The target was VapC, a bacterial ribonuclease that serves as the toxin of a toxin–antitoxin pair. The site was a mostly helical surface that mixed aromatic and aliphatic side chains with polar and charged ones.

Target sequence: MILLDSSAWIEYFTKGPLSKEITHTIKSEEDILVPTIVIFEVYRKIKQLVSAEEGLIATAFLSSFDSIELTREIALSAADLSSEHHLGMADSFILATAQHHNALLITLDHDFIKIPGVKVLKRK

The starting design was an 88-residue minibinder: QRRILSRDEAREIARSAGGSSKPFIERALRRAESADEAQAEEFRRILAAALLEVLSERFPEIPLRPTRRLYAELRRTGEQLLRARAAQ

Here is the predicted structure of the unmutated complex.
């Protein structure tokens, strides 16, 4: 069970250097979790840089996976993780969602490098 | 080091995604302008089907499962596209 954050999804959509590794991971995993906050971040970024239509297309693709809504329990855990790891709000919700579901968080964001249960993808 | 989407990467998204989907979406939207209520419901089904085709073309490496959940989300996406166009 894996959870890709928006940085990993953007790498996939842009066919960046790590996109083939991400594609392989998606194809090999039975359960891909997509938190609603990841949908928010992907939509906002693509809408800002390309168009609303392209943002809607990309997030429609994300809807083919398991969508995970923010809950009170996850929100309280996210607040604690935010303080513990000095994470911004979005990153803390993403980490809390991954921990709640026992999912491996996959990200390109170096801010997660020292956090257990996170795989930070790096270019060589 | 946070992954930041560059302007060139944004252009690649537009190039790889936009060229194949826009004609289907434009045709579906034009038909919605001429539809009564019953035709509008059928039209939303057609738009959802066109969106599924677009997704299958853009992401051929990952097979989509046309579940009831995915279909419901594609109908919602179609409605959002119609609203976005009406607001122009």
């Amino acid at each position: 069970m894996i959870l890709l954050d928006s940085s990993a999804w953007i790498e996939y959509f842009t066919k960046g250097p790590l996109s083939k590794e991400i594609t392989h991971t998606i194809k090999s995993e039975e359960d891909i979790l997509v938190p609603t906050i990841v949908i928010f971040e992907v939509y906002r970024k693509i809408k800002q840089l390309v168009s609303a239509e392209e943002g809607l297309i990309a997030t429609a693709f994300l809807s083919s996976f398991d969508s995970i809504e923010l809950t009170r329990e996850i929100a309280l855990s996210a607040a604690d993780l935010s303080s513990e790891h000095h994470l911004g709000m979005a990153d803390s919700f993403i980490l809390a969602t991954a921990q709640h579901h026992n999912a491996l968080l996959i990200t390109l964001d170096h801010d997660f490098i020292k956090i257990p249960g996170v795989k930070v993808l790096k270019r060589k | 080091q946070r992954r930041i989407l560059s302007r060139d990467e944004a252009r690649e998204i537009a190039r790889s995604a936009g060229g194949s989907s826009k004609p289907f979406i434009e045709r579906a939207l034009r038909r919605a302008e001429s539809a009564d209520e019953a035709q509008a419901e059928e039209f939303r089904r057609i738009l959802a089907a066109a969106l599924l085709e677009v997704l299958s073309e853009r992401f051929p490496e990952i097979p989509l499962r046309p579940t009831r959940r995915l279909y419901a989300e594609l109908r919602r996406t179609g409605e959002q596209l119609l609203r976005a166009r009406a607001a122009q």

All structures and outcomes came from computation, not experiment. Every replacement was made in the binder, and each design was compared with its parent, the best design up to that point.

R3K+L55F was predicted to weaken binding. Binder Arg3 had sat unfavorably near target Arg123, and lysine kept that positive charge. Leu55, in the binder's third helix, had rested against target Ile57, Ala60 and Phe61. A phenyl ring may have crowded this patch, but the variant could not be placed reliably, so the cause was uncertain.

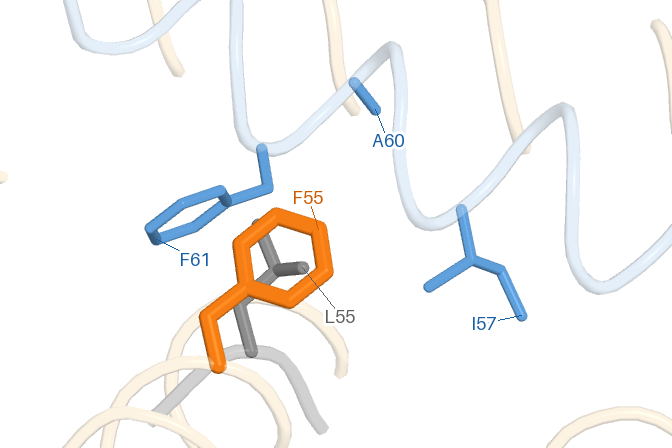
L55F beside target Ile57, Ala60 and Phe61, with the old side chain gray, the new one orange and target residues blue. Here and below, any dashes link polar atoms that lie close in one sampled model; the text follows the consensus of the predictions, so the two can differ.

Variant E12L+F59T showed a large loss in predicted affinity. Binder Glu12 had only grazed target Thr14, whereas Phe59, in a binder loop, had nestled among target Tyr12, Phe13 and Phe61. Small, polar threonine would cover little of that aromatic cluster, a plausible explanation, although no dependable pose emerged.

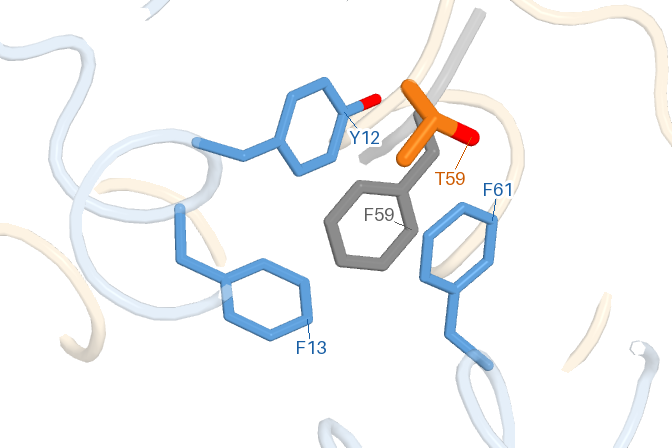
F59T with target Tyr12, Phe13 and Phe61.

The binder with L55P+E61Y was expected to bind far less avidly than the parent. Binder Glu61 had lain against target Thr23, and neither new residue could be located with confidence. Proline lacks a backbone amide hydrogen, so at position 55 it may have disrupted the helix as well as the leucine's contacts.

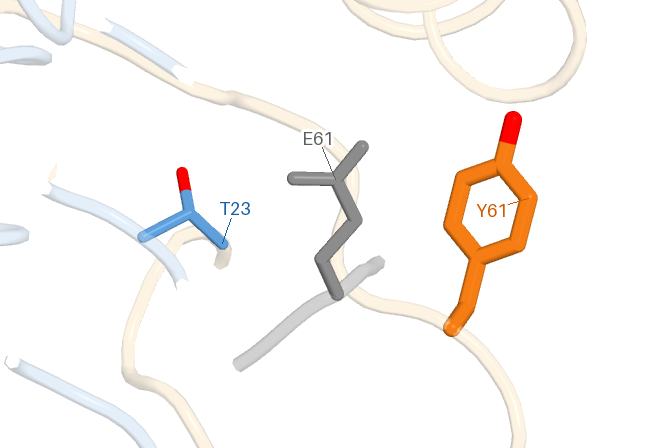
E61Y near target Thr23, with the variant laid onto the parent's pose.

For L5P+A84L, the predicted result was a gain over the parent. In the binder's fourth helix, Ala84 had made no lasting contact, but the longer leucine reached target Ala52 and Glu53, plausibly burying more nonpolar surface. Pro5 gave up the contacts of binder Leu5 with target Ile10, Lys45 and Leu49. The pose shifted, and binder Arg2 lost its salt bridges to target Asp91, Asp109 and Asp111, which were evidently dispensable. Neither replacement could be credited alone, and this design became the parent.

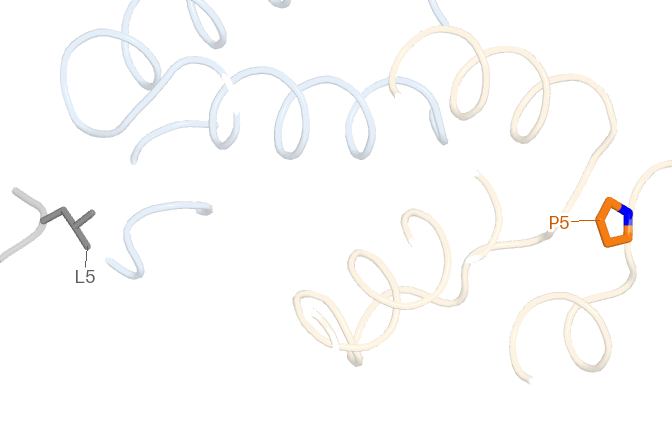
L5P, with the old binder laid onto the new pose and no target residue close enough to draw.

With E12A+F24L, the modelled association improved. Binder Ala12 just brushed target Thr14, where glutamate had held no contact, and position 24 stayed off the interface. Elsewhere, binder Ile13 met target Thr14 and Leu49, and Ser21 gained a backbone hydrogen bond to target Glu54. The benefit may therefore have been indirect, through the seating of the binder's first two helices. Both replacements were carried forward.

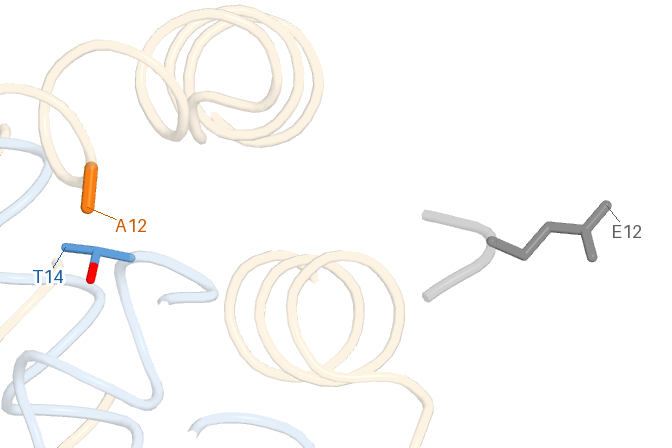
E12A near target Thr14, with the old binder laid onto the new pose.

The Q80I+L84F variant was predicted to underperform the parent by a wide margin. The binder's new residues kept the old partners, target Leu56 for position 80 and Ala52 and Glu53 for position 84. However, binder Ile13 left target Leu49, and Ser21 lost contacts with target Glu54 and Ile57. Branched isoleucine or bulky phenylalanine may have altered how the binder sat.

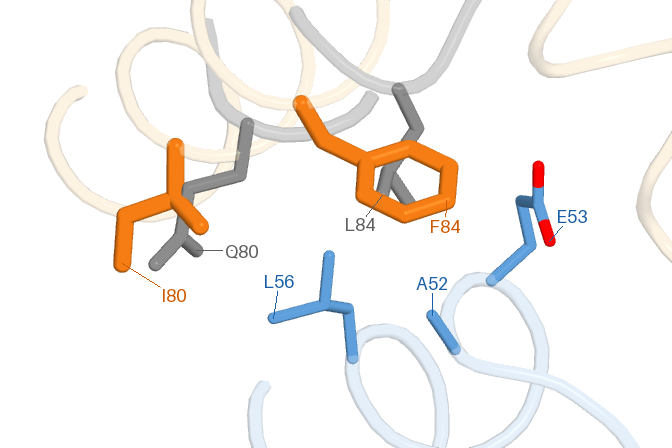
L84F and Q80I with target Ala52, Glu53 and Leu56.

E9Q+S16H+L55V weakened binding in the prediction. Neutral binder Gln9 traded a salt bridge with target Arg123 for contact with Ile10 and Thr14, while His16 leaned on target Lys15. Shorter Val55 retained target Phe61 but no longer reached Ile57 or Ala60. Binder Ser21 also lost its hydrogen bonding to target Glu54, and new contacts elsewhere apparently did not compensate.

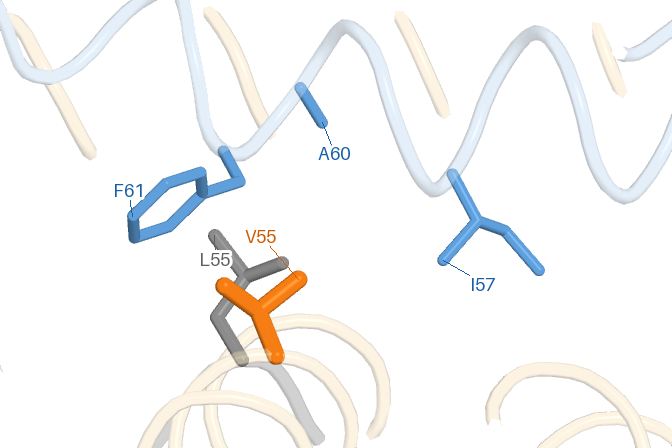
L55V with target Ile57, Ala60 and Phe61.

Variant R58E+R69K lost predicted affinity. Binder Lys69, like the arginine, only skimmed target Phe65 and Asp66. The charge reversal at binder position 58 removed an unfavorable approach to target Lys15, but also a salt bridge to target Glu54. Since binder Ser21 let go of Glu54 too, poorer pairing with that acid was the likelier cause.

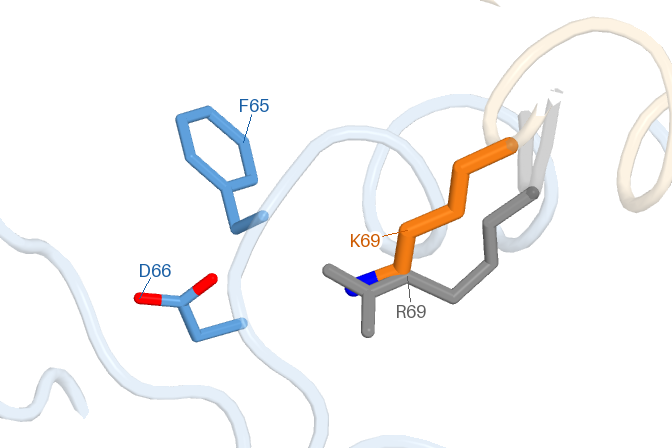
R69K near target Phe65 and Asp66.

The binder with R2E+R45E+E79V was expected to bind more avidly than the parent. None of these positions held a contact before or after, so direct interactions did not explain the gain. The pose shifted, and binder Arg85 formed a salt bridge with target Glu53, while the contacts that Ile13 and Ser21 had gained with E12A+F24L disappeared. This design became the parent.

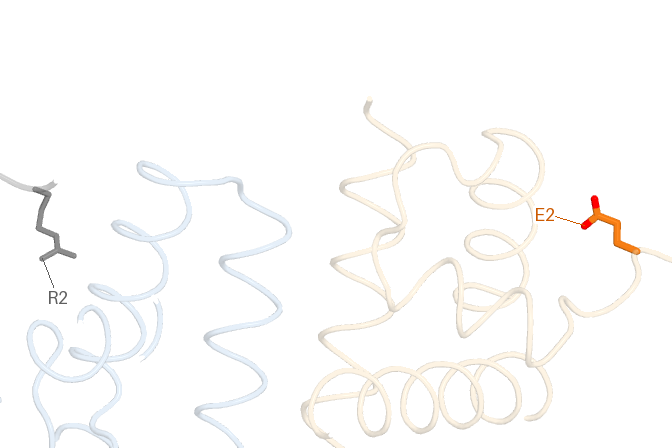
R2E, with the old binder laid onto the new pose and no target residue within drawing range.

For S21D+R76F, the computed result was rough parity with the parent, which was retained. Neither binder position now engaged the target, so the new acid and ring had no evident partners.

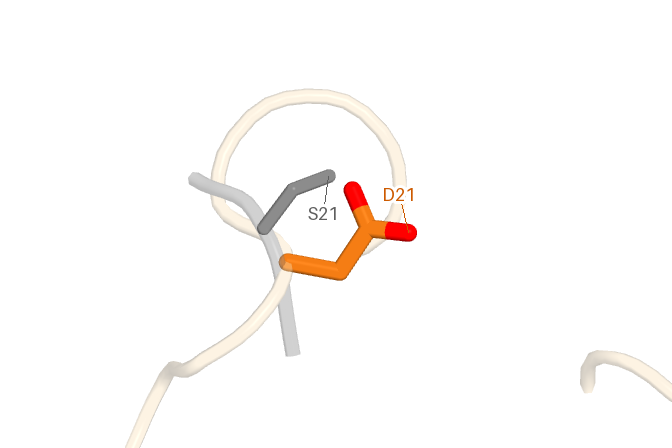
S21D, with no target residue near enough to show.

With S6T+R76F, the modelled association seemed to hold, and the parent stayed. Both binder positions remained out of contact. Binder Leu70 slipped off target Ser63 at no clear cost.

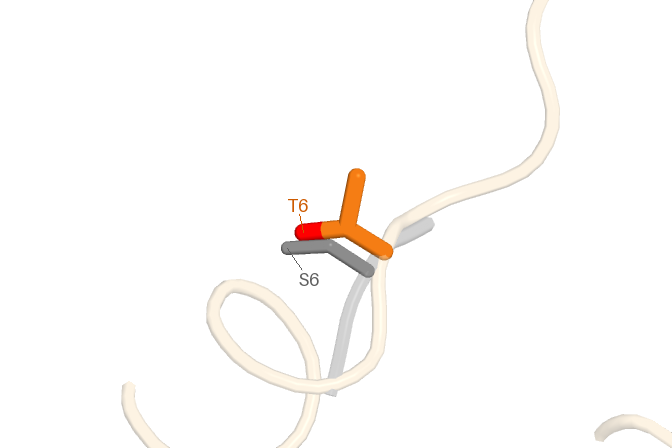
S6T, with no target residue close enough to draw.

The S16K+L51W+F59R variant underperformed the parent in predicted binding. Binder Lys16 lost the serine's faint contact with target Glu53, while Trp51 pressed more fully on target Ile57 than leucine had. Arg59 still lay among target Tyr12, Phe13 and Phe61, and even hydrogen-bonded to the Phe13 backbone. Burying a charge in place of a ring may have cost more than that bond returned.

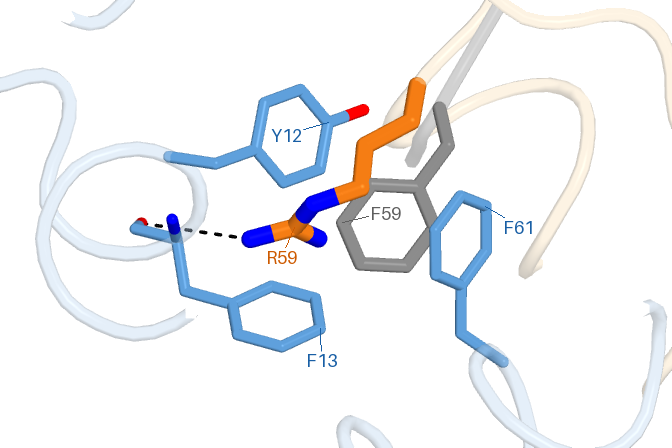
F59R with target Tyr12, Phe13 and Phe61.

S21D+L52F left predicted binding about as it was, and was not carried forward. Binder position 52 made no stable contact as leucine or phenylalanine, despite sharing a helix with Leu55, and Asp21 again found no partner.

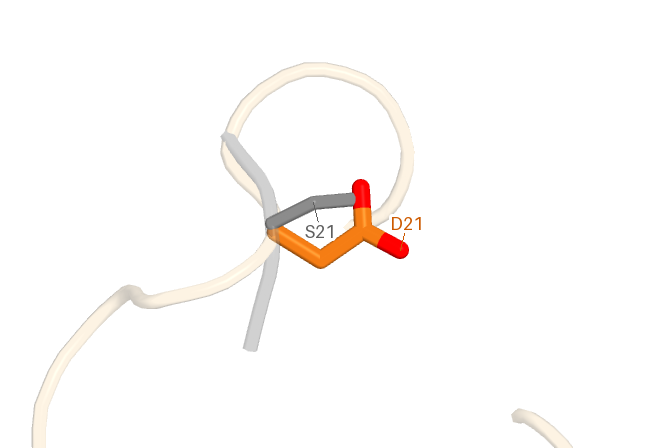
S21D, with no target residue within drawing range.

Variant P5L+E33A+L70G showed a loss in computed affinity. Binder positions 5 and 33 stayed clear of the target. Leu70 had covered target Ser63 and Ser64, but glycine scarcely reached Ser63, which binder Glu73 also released. Binder Leu64 and Leu74 picked up contacts, yet losing a side chain and making the fourth helix more flexible probably mattered more.

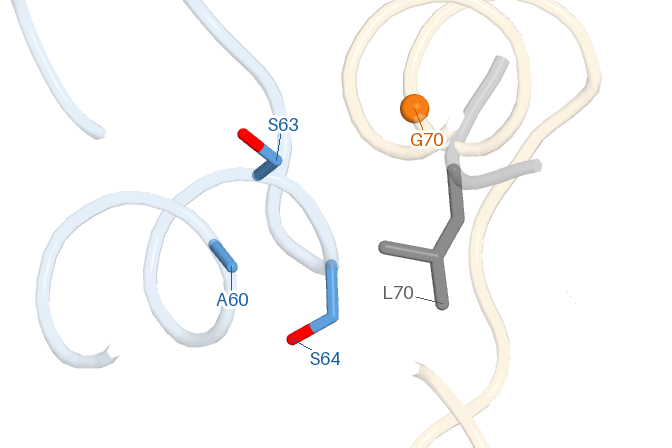
L70G with target Ala60, Ser63 and Ser64.

The binder with F59K+L70F+L84N was expected to bind much less avidly than the parent. Binder Phe70 kept target Ser63 and Ser64, but small, polar Asn84 lost Glu53 and only grazed Ala52 and Leu56. Lys59 remained in the target's aromatic cluster, where its charge was probably unwelcome. Having the same neighbors did not guarantee suitable chemistry.

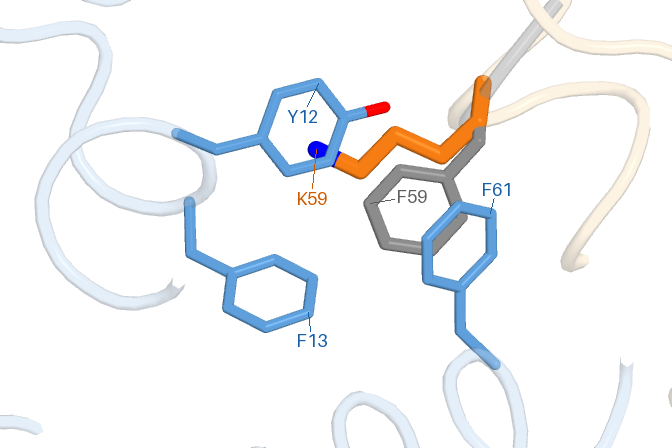
F59K with target Tyr12, Phe13 and Phe61.

For L51Q+I62V, the prediction was a loss relative to the parent. Binder Gln51 gave up a marginal contact with target Ile57. Val62, one carbon smaller than isoleucine, kept target Ile26, Phe61 and Phe65 but fell short of Lys27. Binder Glu61 gained packing against target Tyr12, but the reduced nonpolar coverage may have outweighed it.

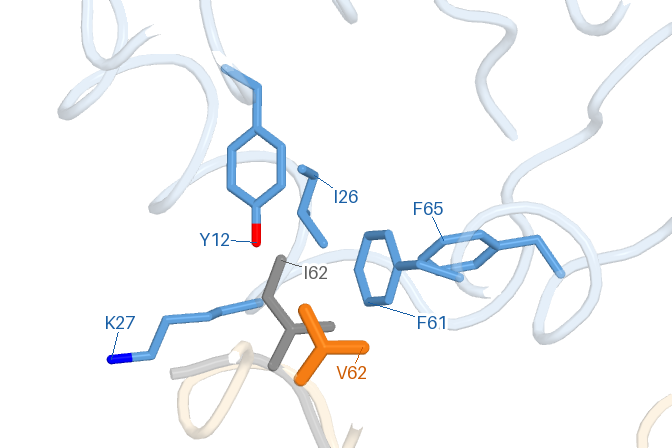
I62V with target Tyr12, Ile26, Lys27, Phe61 and Phe65.

With R65K+L84W, the modelled association deteriorated. Binder position 65 had no lasting contact either way, and Trp84 met the same target Ala52 and Glu53 as leucine. The contacts did not explain the loss, although the earlier Phe84 design also suggested a poor fit for large rings.

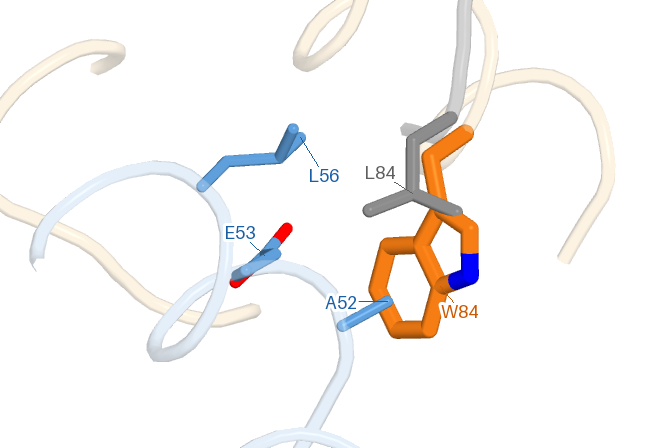
L84W with target Ala52, Glu53 and Leu56.

The E61D+L74T+L84E variant roughly paralleled the parent in predicted binding and did not displace it. Binder Asp61 preserved the hydrogen bond to target Tyr12 and the contact with Thr23, while Thr74 lost a slight touch on target Ala60. Glu84 still lay against target Ala52 and Glu53, despite the like charge of the latter. New contacts, from binder Leu55 to target Ile57 and from Arg65 to target Glu29 and Ser64, may have offset that repulsion.

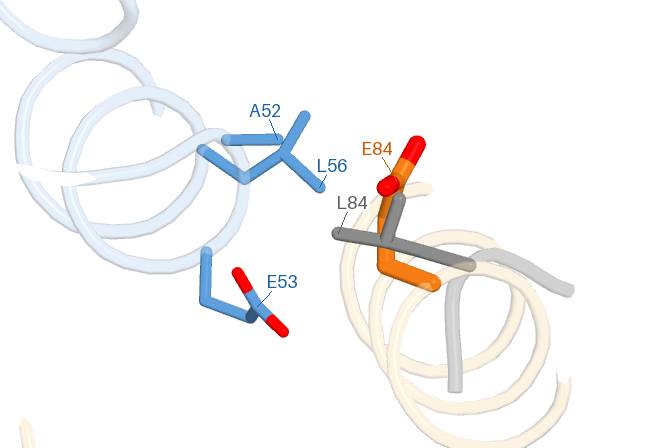
L84E with target Ala52, Glu53 and Leu56.

The best design overall combined L5P+A84L, E12A+F24L and R2E+R45E+E79V. It was predicted to bind far better than the starting design, with a confidently modelled interface.

Final sequence: QERIPSRDEARAIARSAGGSSKPLIERALRRAESADEAQAEEFREILAAALLEVLSERFPEIPLRPTRRLYAELRRTGVQLLRLRAAQ

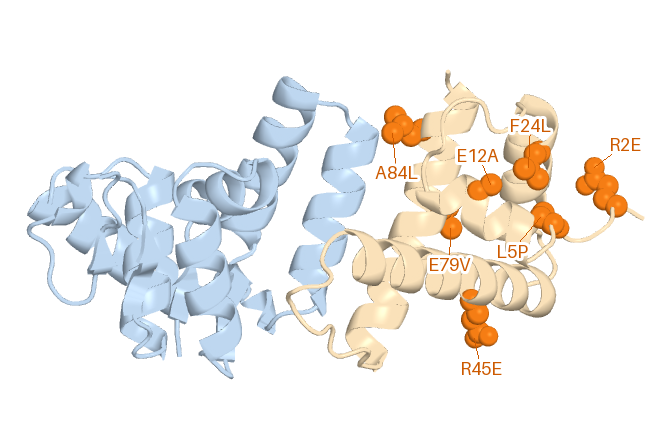
The final complex, with the target pale blue, the binder pale orange and side chains that differ from the start as orange spheres.

Although no replacement was tested alone, the predictions favored a nonpolar core on the binder: phenylalanine at 59 for the target's Tyr12, Phe13 and Phe61, leucine at 55 for Ala60 and Phe61, and isoleucine at 62 for Ile26, Lys27, Phe61 and Phe65. The binder's fourth helix extended this surface, from Leu70 on target Ser63 and Ser64, through Thr77 on Ala60 and Gln80 on Leu56, to Leu81 and Leu84 near Glu53. Position 84 seemed to suit a medium-sized, flexible side chain, with leucine retained and glutamate tolerated in one combination.

Around that core, the predictions favored binder Arg58 and Arg85 opposite target Glu54 and Glu53, and an acid at binder position 61 to hydrogen-bond with target Tyr12. They argued against polar or positive residues at binder position 59, valine, proline or phenylalanine at 55, a negative charge at 58, smaller side chains at 62 and 70, and large rings at 84.